# Point mutations in a minibinder against a Pseudomonas prophage protein

A loop glycine, bare of any side chain, was the most distinctive residue of the site on the target, a prophage protein from Pseudomonas. The site also included hydrophobic residues and several aspartates. All structures and binding outcomes described here were computed rather than measured.

Target sequence: MPEETVLIDSLPVHRDADGWWSHPDYLSEFDDEITEEQFNDWCKRHQVETKITYMESDVDADVFDAYMNDGQVDCSAWEIQQPTEPGWFILSINDAEDGPVCVWGRQVKP

Starting binder, 73 residues: LTIDEIIARLRGELSAARTGRQWNRVFNATQRMMREAEREGNDSPRIASQLIELAAISWKRTKEAKAAERAAQ

Modelled complex:
């Protein structure tokens, strides 16, 4: 089968000491940075939609500014807020150019 | 924190890092400090040289860790 769909299951999130985590199946087939097109294709093949939430939106401005300007690699002070709509589970808590982000996934029924 | 204290923190984080993602986060934090130091005019040749060194080392280790992960698959 040239196109096999493997659904992504939610997993218990266990942030490391610095507050990071990635779902083991999230983008696991890629070994380097990917394009937006590759990401969109991955989402289609796994039948997930994504939503991004930001540390900047969830914490006090002084906490975020300290992270961005004081050479920090530790986002454990970020209490990640669950989206209000049902079905979202975490795919990744990772560092991005404009600060830490949480990538959420939700299954899209065919 | 002073810029010298921040550089000391980044060196410590670089020394403590063990995975490609950890090294990449050190690289990102270093890049942010290079931009901030330049923006604030706090990028003397000494400071810039130290940040450039940290960025180069952390990036090299990031790439090496990714290659090692590929070889282990």
């Amino acid at each position: 089968m040239p196109e096999e769909t493997v659904l992504i299951d939610s997993l218990p999130v266990h942030r490391d000491a610095d507050g990071w985590w990635s779902h083991p199946d999230y983008l696991s087939e890629f070994d380097d940075e990917i394009t937006e097109e590759q990401f969109n294709d991955w989402c289609k093949r796994h039948q997930v939609e994504t939503k991004i939430t930001y540390m900047e939106s969830d914490v006090d401005a002084d906490v975020f500014d300290a992270y961005m300007n004081d050479g920090q690699v530790d986002c454990s002070a970020w209490e990640i807020q669950q989206p209000t709509e049902p079905g979202w589970f975490i795919l990744s808590i990772n560092d991005a150019e404009d600060g830490p982000v949480c990538v959420w996934g939700r299954q899209v029924k065919p | 924190l002073t810029i010298d204290e921040i550089i000391a923190r980044l060196r410590g984080e670089l020394s403590a890092a063990r995975t490609g993602r950890q090294w990449n986060r050190v690289f990102n934090a270093t890049q942010r400090m290079m931009r901030e130091a330049e923006r604030e005019g706090n990028d003397s040749p000494r400071i810039a040289s130290q940040l450039i060194e940290l960025a180069a080392i952390s990036w090299k280790r990031t790439k090496e860790a990714k290659a090692a992960e590929r070889a282990a698959q």

Each trial made one mutation in the baseline, meaning the best design up to that point.

## Trial 1: Lys66→Tyr

The binder bearing Lys66→Tyr was predicted to perform like the baseline. In binder helix 3, the lysine had grazed target Asp31 and Asp32, whereas the tyrosine packed against Asp32. The added packing may have offset the lost charge, or the position may have mattered little. Lys66 was retained.

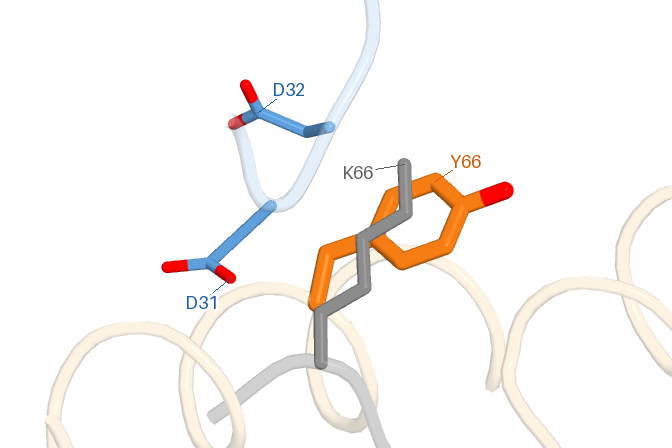
Lys66→Tyr beside target Asp31 and Asp32, with the old side chain gray, the new one orange and target residues blue. In every panel, a dashed line is a polar contact in that particular model; some don't hold up in repeat predictions, and the text doesn't count them.

## Trial 2: Leu1→Phe

Leu1→Phe greatly weakened predicted binding and was discarded. The leucine, in the binder's N-terminal loop, had only brushed target Asp70, yet the variant could not be placed reliably on the target. So light a contact did not explain the size of the loss.

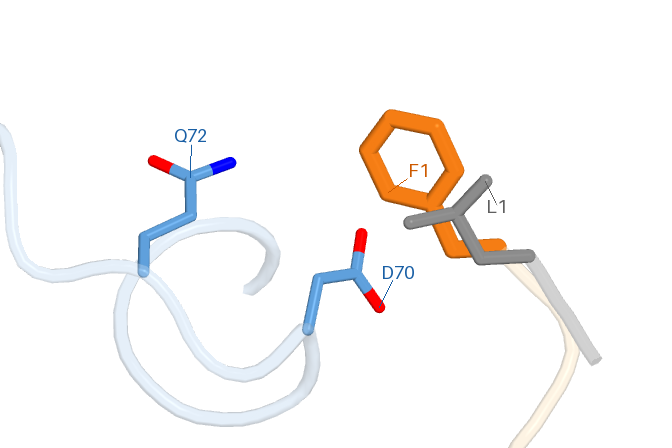
Leu1→Phe overlaid on the baseline pose, with target Asp70 and Gln72.

## Trial 3: Met33→Gln

After Met33→Gln, the computed affinity was far lower. From binder helix 2, the methionine had rested on target Asn69, Asp70 and Gly71, while the glutamine variant had no well-defined binding mode. A polar amide was probably costly to shield from water against this loop. Met33 stayed.

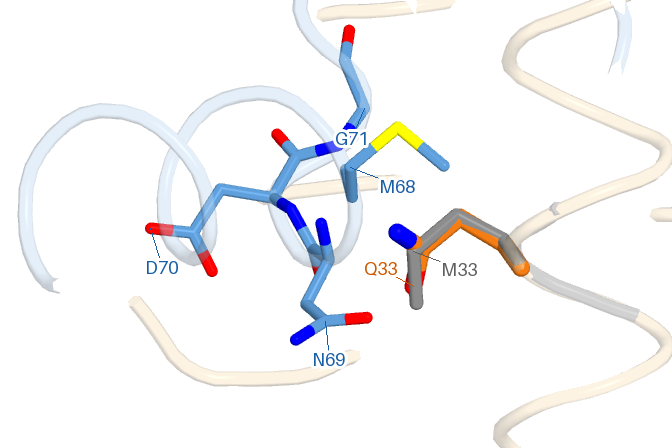
Met33→Gln overlaid on the baseline pose, with target Met68 through Gly71.

## Trial 4: Ala29→Leu

The outcome of Ala29→Leu for modelled engagement of the target was a large loss. The alanine, in binder helix 2, had sat against target Gly71, and leucine left the complex uncertain. Glycine lets a partner approach its backbone closely, so there was probably no room for a larger side chain. Ala29 was kept.

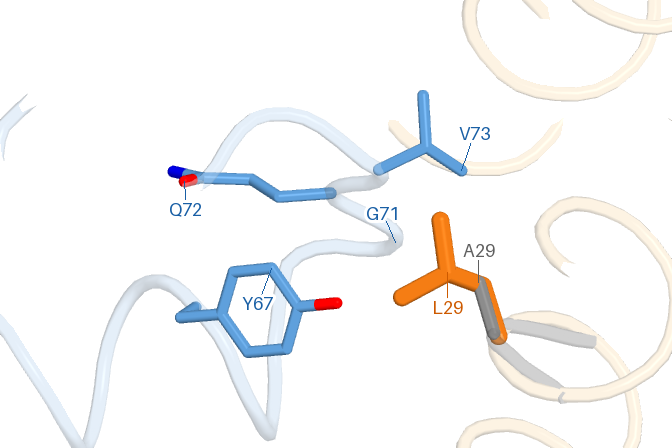
Ala29→Leu overlaid on the baseline pose, with target Tyr67, Gly71, Gln72 and Val73.

## Trial 5: Arg32→Ile

The verdict on Arg32→Ile was sharply reduced predicted binding. This arginine in binder helix 2 had packed against target Met68, formed a salt bridge with Asp95 and donated a hydrogen bond to the Ala96 backbone. Short, uncharged isoleucine could supply neither polar interaction, which likely explained why no dependable complex emerged. The mutation was dropped.

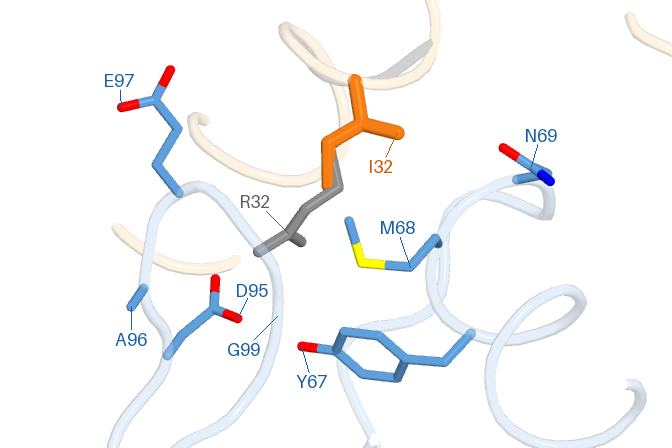
Arg32→Ile overlaid on the baseline pose, with target residues including Met68, Asp95 and Ala96.

## Trial 6: Arg32→Phe

The binder bearing Arg32→Phe fell far below the baseline in the predictions, and its placement was unresolved. Phenylalanine could in principle cover target Met68, but could not replace the arginine's bonds to Asp95 and Ala96. Together with the isoleucine result, this suggested that hydrophobic bulk was insufficient here. Arg32 remained.

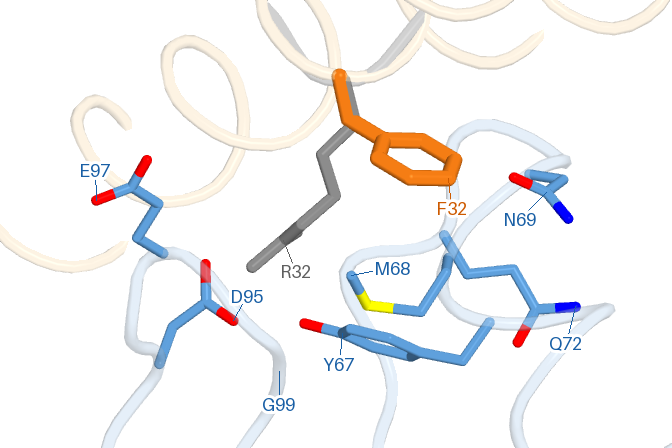
Arg32→Phe overlaid on the baseline pose, with target residues including Met68, Asp95 and Glu97.

## Trial 7: Glu36→Lys

Glu36→Lys greatly improved predicted binding. The glutamate in binder helix 2 had scarcely reached target Asn69, whereas the lysine packed against it. No salt bridge appeared at this position, but reversing the charge probably also suited the acidic site, where Asp70 adjoined Asn69. This variant became the baseline.

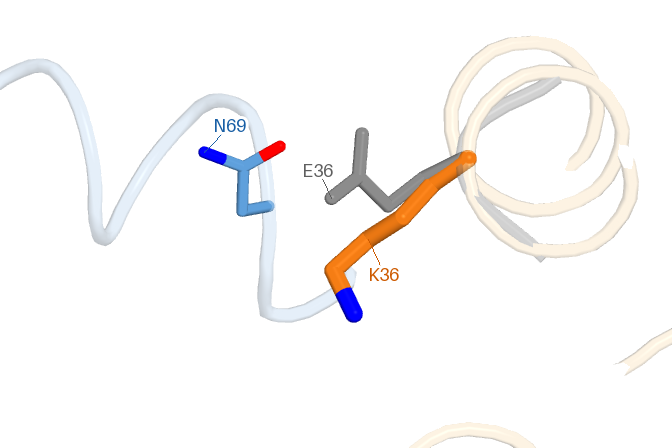
Glu36→Lys beside target Asn69.

## Trial 8: Met33→Lys

After Met33→Lys, the expected affinity was much lower. In the new baseline, binder Met33 lay against target Asn69 and Gly71. Lysine lost Gly71 and only skimmed Asn69. As with glutamine, a polar tip seemed poorly tolerated here, even one carrying a positive charge near an acidic surface. The baseline stood.

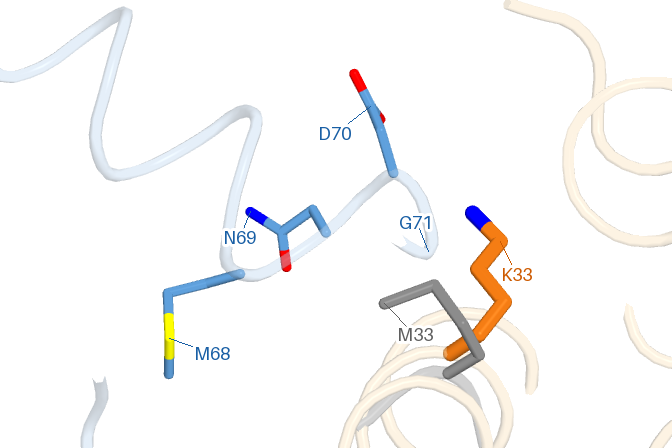
Met33→Lys beside target Met68 through Gly71.

## Trial 9: Ala29→Val

The computed outcome of Ala29→Val was a large loss of binding. The close fit of binder Ala29 on target Gly71 gave way to an ill-defined complex. Valine is smaller than leucine, but it branches next to the backbone and apparently also exceeded the available space. Alanine was again retained.

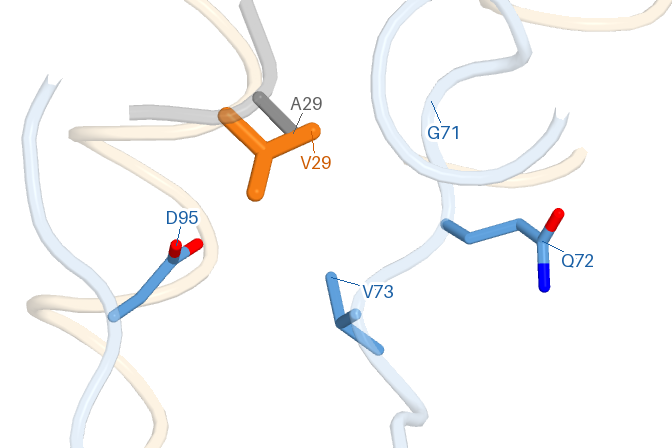
Ala29→Val with target Gly71, Gln72, Val73 and Asp95.

## Trial 10: Leu10→Gln

The verdict on Leu10→Gln was greatly reduced modelled binding. Both side chains reached from binder helix 1 to pack against target Gly71, so the contacts alone did not explain the result. Glutamine may have been harder to bury, or may have loosened the binder's own helical packing. Leu10 stayed.

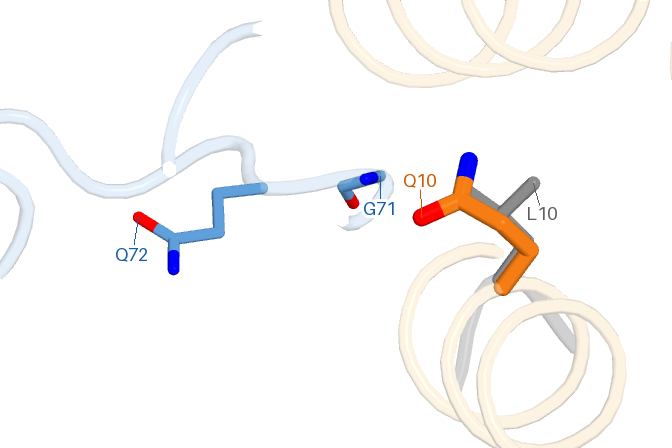
Leu10→Gln beside target Gly71 and Gln72.

## Trial 11: Met33→Leu

The binder bearing Met33→Leu roughly matched the baseline in predicted binding. Leucine gave up target Gly71 and only grazed Asn69, while elsewhere binder Arg21 gained a hydrogen bond to target Ser22. Lysine had lost the same packing at a far greater cost, suggesting that hydrophobicity mattered more than those contacts. The mutation was not adopted.

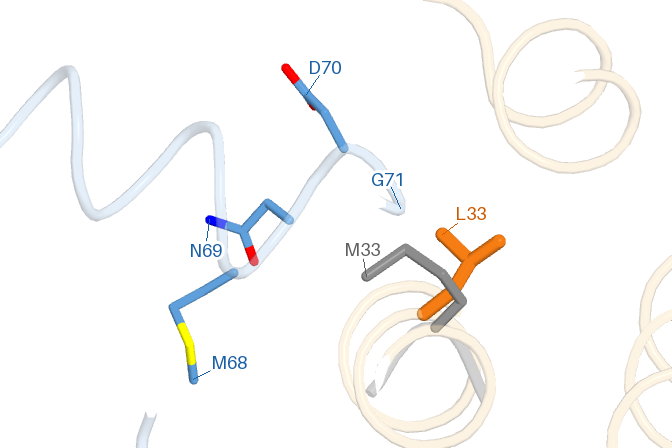
Met33→Leu beside target Met68 through Gly71.

## Trial 12: Arg9→Glu

Arg9→Glu severely weakened computed binding and was rejected. The arginine, in binder helix 1, had hydrogen-bonded to the backbone of target Asp70, and the variant found no reliable position on the target. Glutamate could not donate that bond and was probably repelled by the aspartate as well.

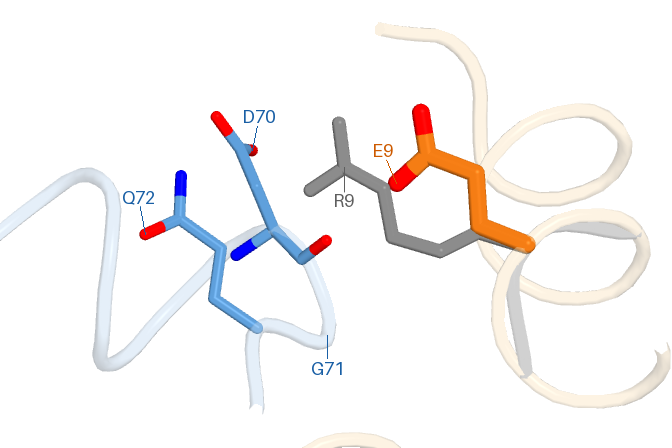
Arg9→Glu overlaid on the baseline pose, with target Asp70, Gly71 and Gln72.

## Trial 13: Arg9→Ser

After Arg9→Ser, the predicted affinity was lower. Serine lost the bond to the backbone of target Asp70 and made no consistent target contact, while binder Glu13 came near the like-charged target Asp18. The loss was milder than with glutamate, consistent with removing a useful side chain without adding a negative charge. Arg9 was kept.

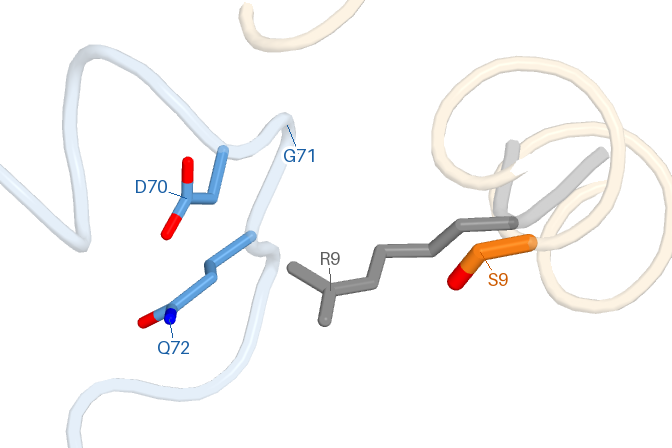
Arg9→Ser with target Asp70, Gly71 and Gln72.

## Trial 14: Met33→Val

The outcome of Met33→Val for modelled engagement was an improvement. Valine touched target Asn69 and Gly71 more lightly than methionine had, so added contact did not explain the gain. A compact hydrophobic residue may have let binder helix 2 settle more easily against the loop. Val33 joined Lys36 in the baseline.

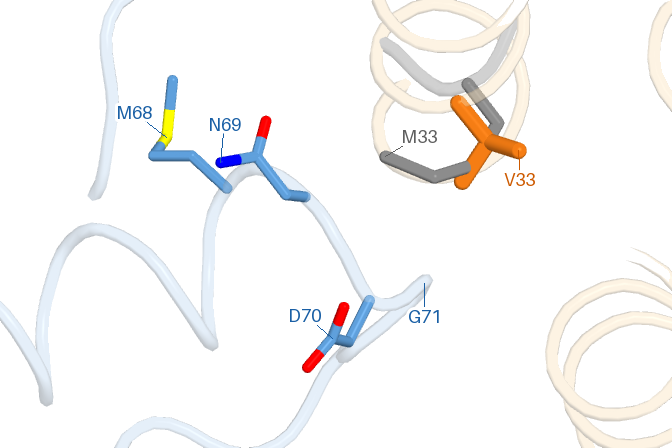
Met33→Val beside target Met68 through Gly71.

## Trial 15: Arg21→Asp

The verdict on Arg21→Asp was improved predicted binding. The arginine in binder helix 2 had made marginal contact with target Ser22, and the aspartate made no persistent target contact. The contacts left the gain unexplained, but positive charge was evidently not favored everywhere. Asp21 was carried forward.

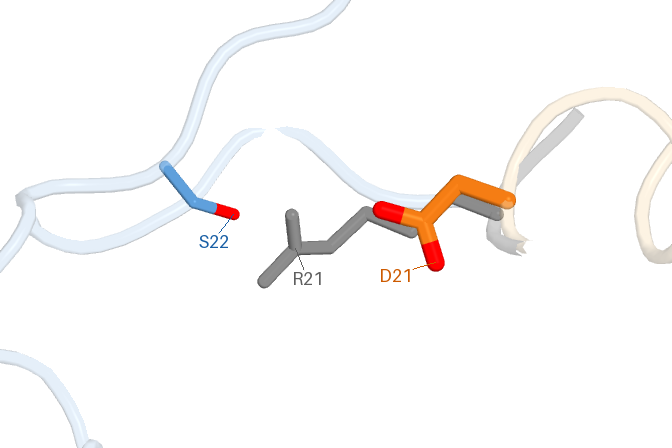
Arg21→Asp with target Ser22.

## Trial 16: Leu1→Met

The binder bearing Leu1→Met was predicted to perform about as well as the baseline. By this stage binder Leu1 packed against target Asp70, and methionine did the same. A flexible hydrophobic side chain of similar size appeared to be an even exchange, and Leu1 remained.

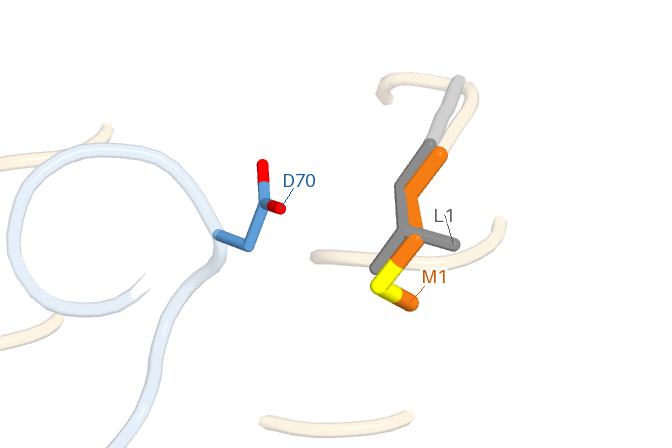
Leu1→Met beside target Asp70.

## The design combining Arg21→Asp, Met33→Val and Glu36→Lys

The best design overall carried these three mutations. Its predicted binding was far better than that of the starting binder, and its interface was modelled with confidence.

Final sequence: LTIDEIIARLRGELSAARTGDQWNRVFNATQRVMRKAEREGNDSPRIASQLIELAAISWKRTKEAKAAERAAQ

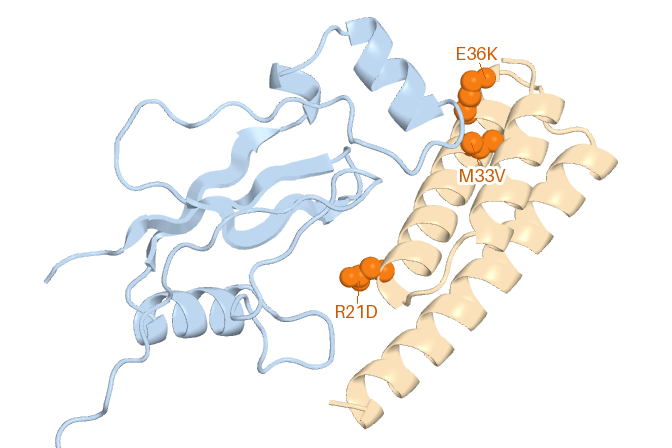
The whole final complex, with the target pale blue, the binder pale orange and the side chains of binder Asp21, Val33 and Lys36 as orange spheres.

## What the predictions favored against this target

The predictions favored a close, nonpolar fit around target Gly71. On the binder, this meant a small alanine at position 29, leucine at 10 and a hydrophobic residue at 33, where valine did best. Around that patch they favored long, basic side chains: Arg9 for the backbone of target Asp70, Arg32 for target Met68, Asp95 and Ala96, and Lys36 for target Asn69.

Other binder residues contributed to the final interface but were not varied. Ile6 packed against target Asp70, Glu13 against Val73, and Arg25 against Trp20, Val73 and Asp95. Binder Asn28, Arg39 and Arg70 hydrogen-bonded to target Asp95, Asn69 and the Asp31 backbone, respectively. At more lightly engaged binder positions, aspartate was preferred to arginine at 21, and lysine and tyrosine were comparable at 66.

The predictions argued against larger side chains at binder position 29, polar ones at 10 or 33, and hydrophobic replacements for Arg32. They also disfavored glutamate at 9 or 36, serine at 9 and phenylalanine at 1.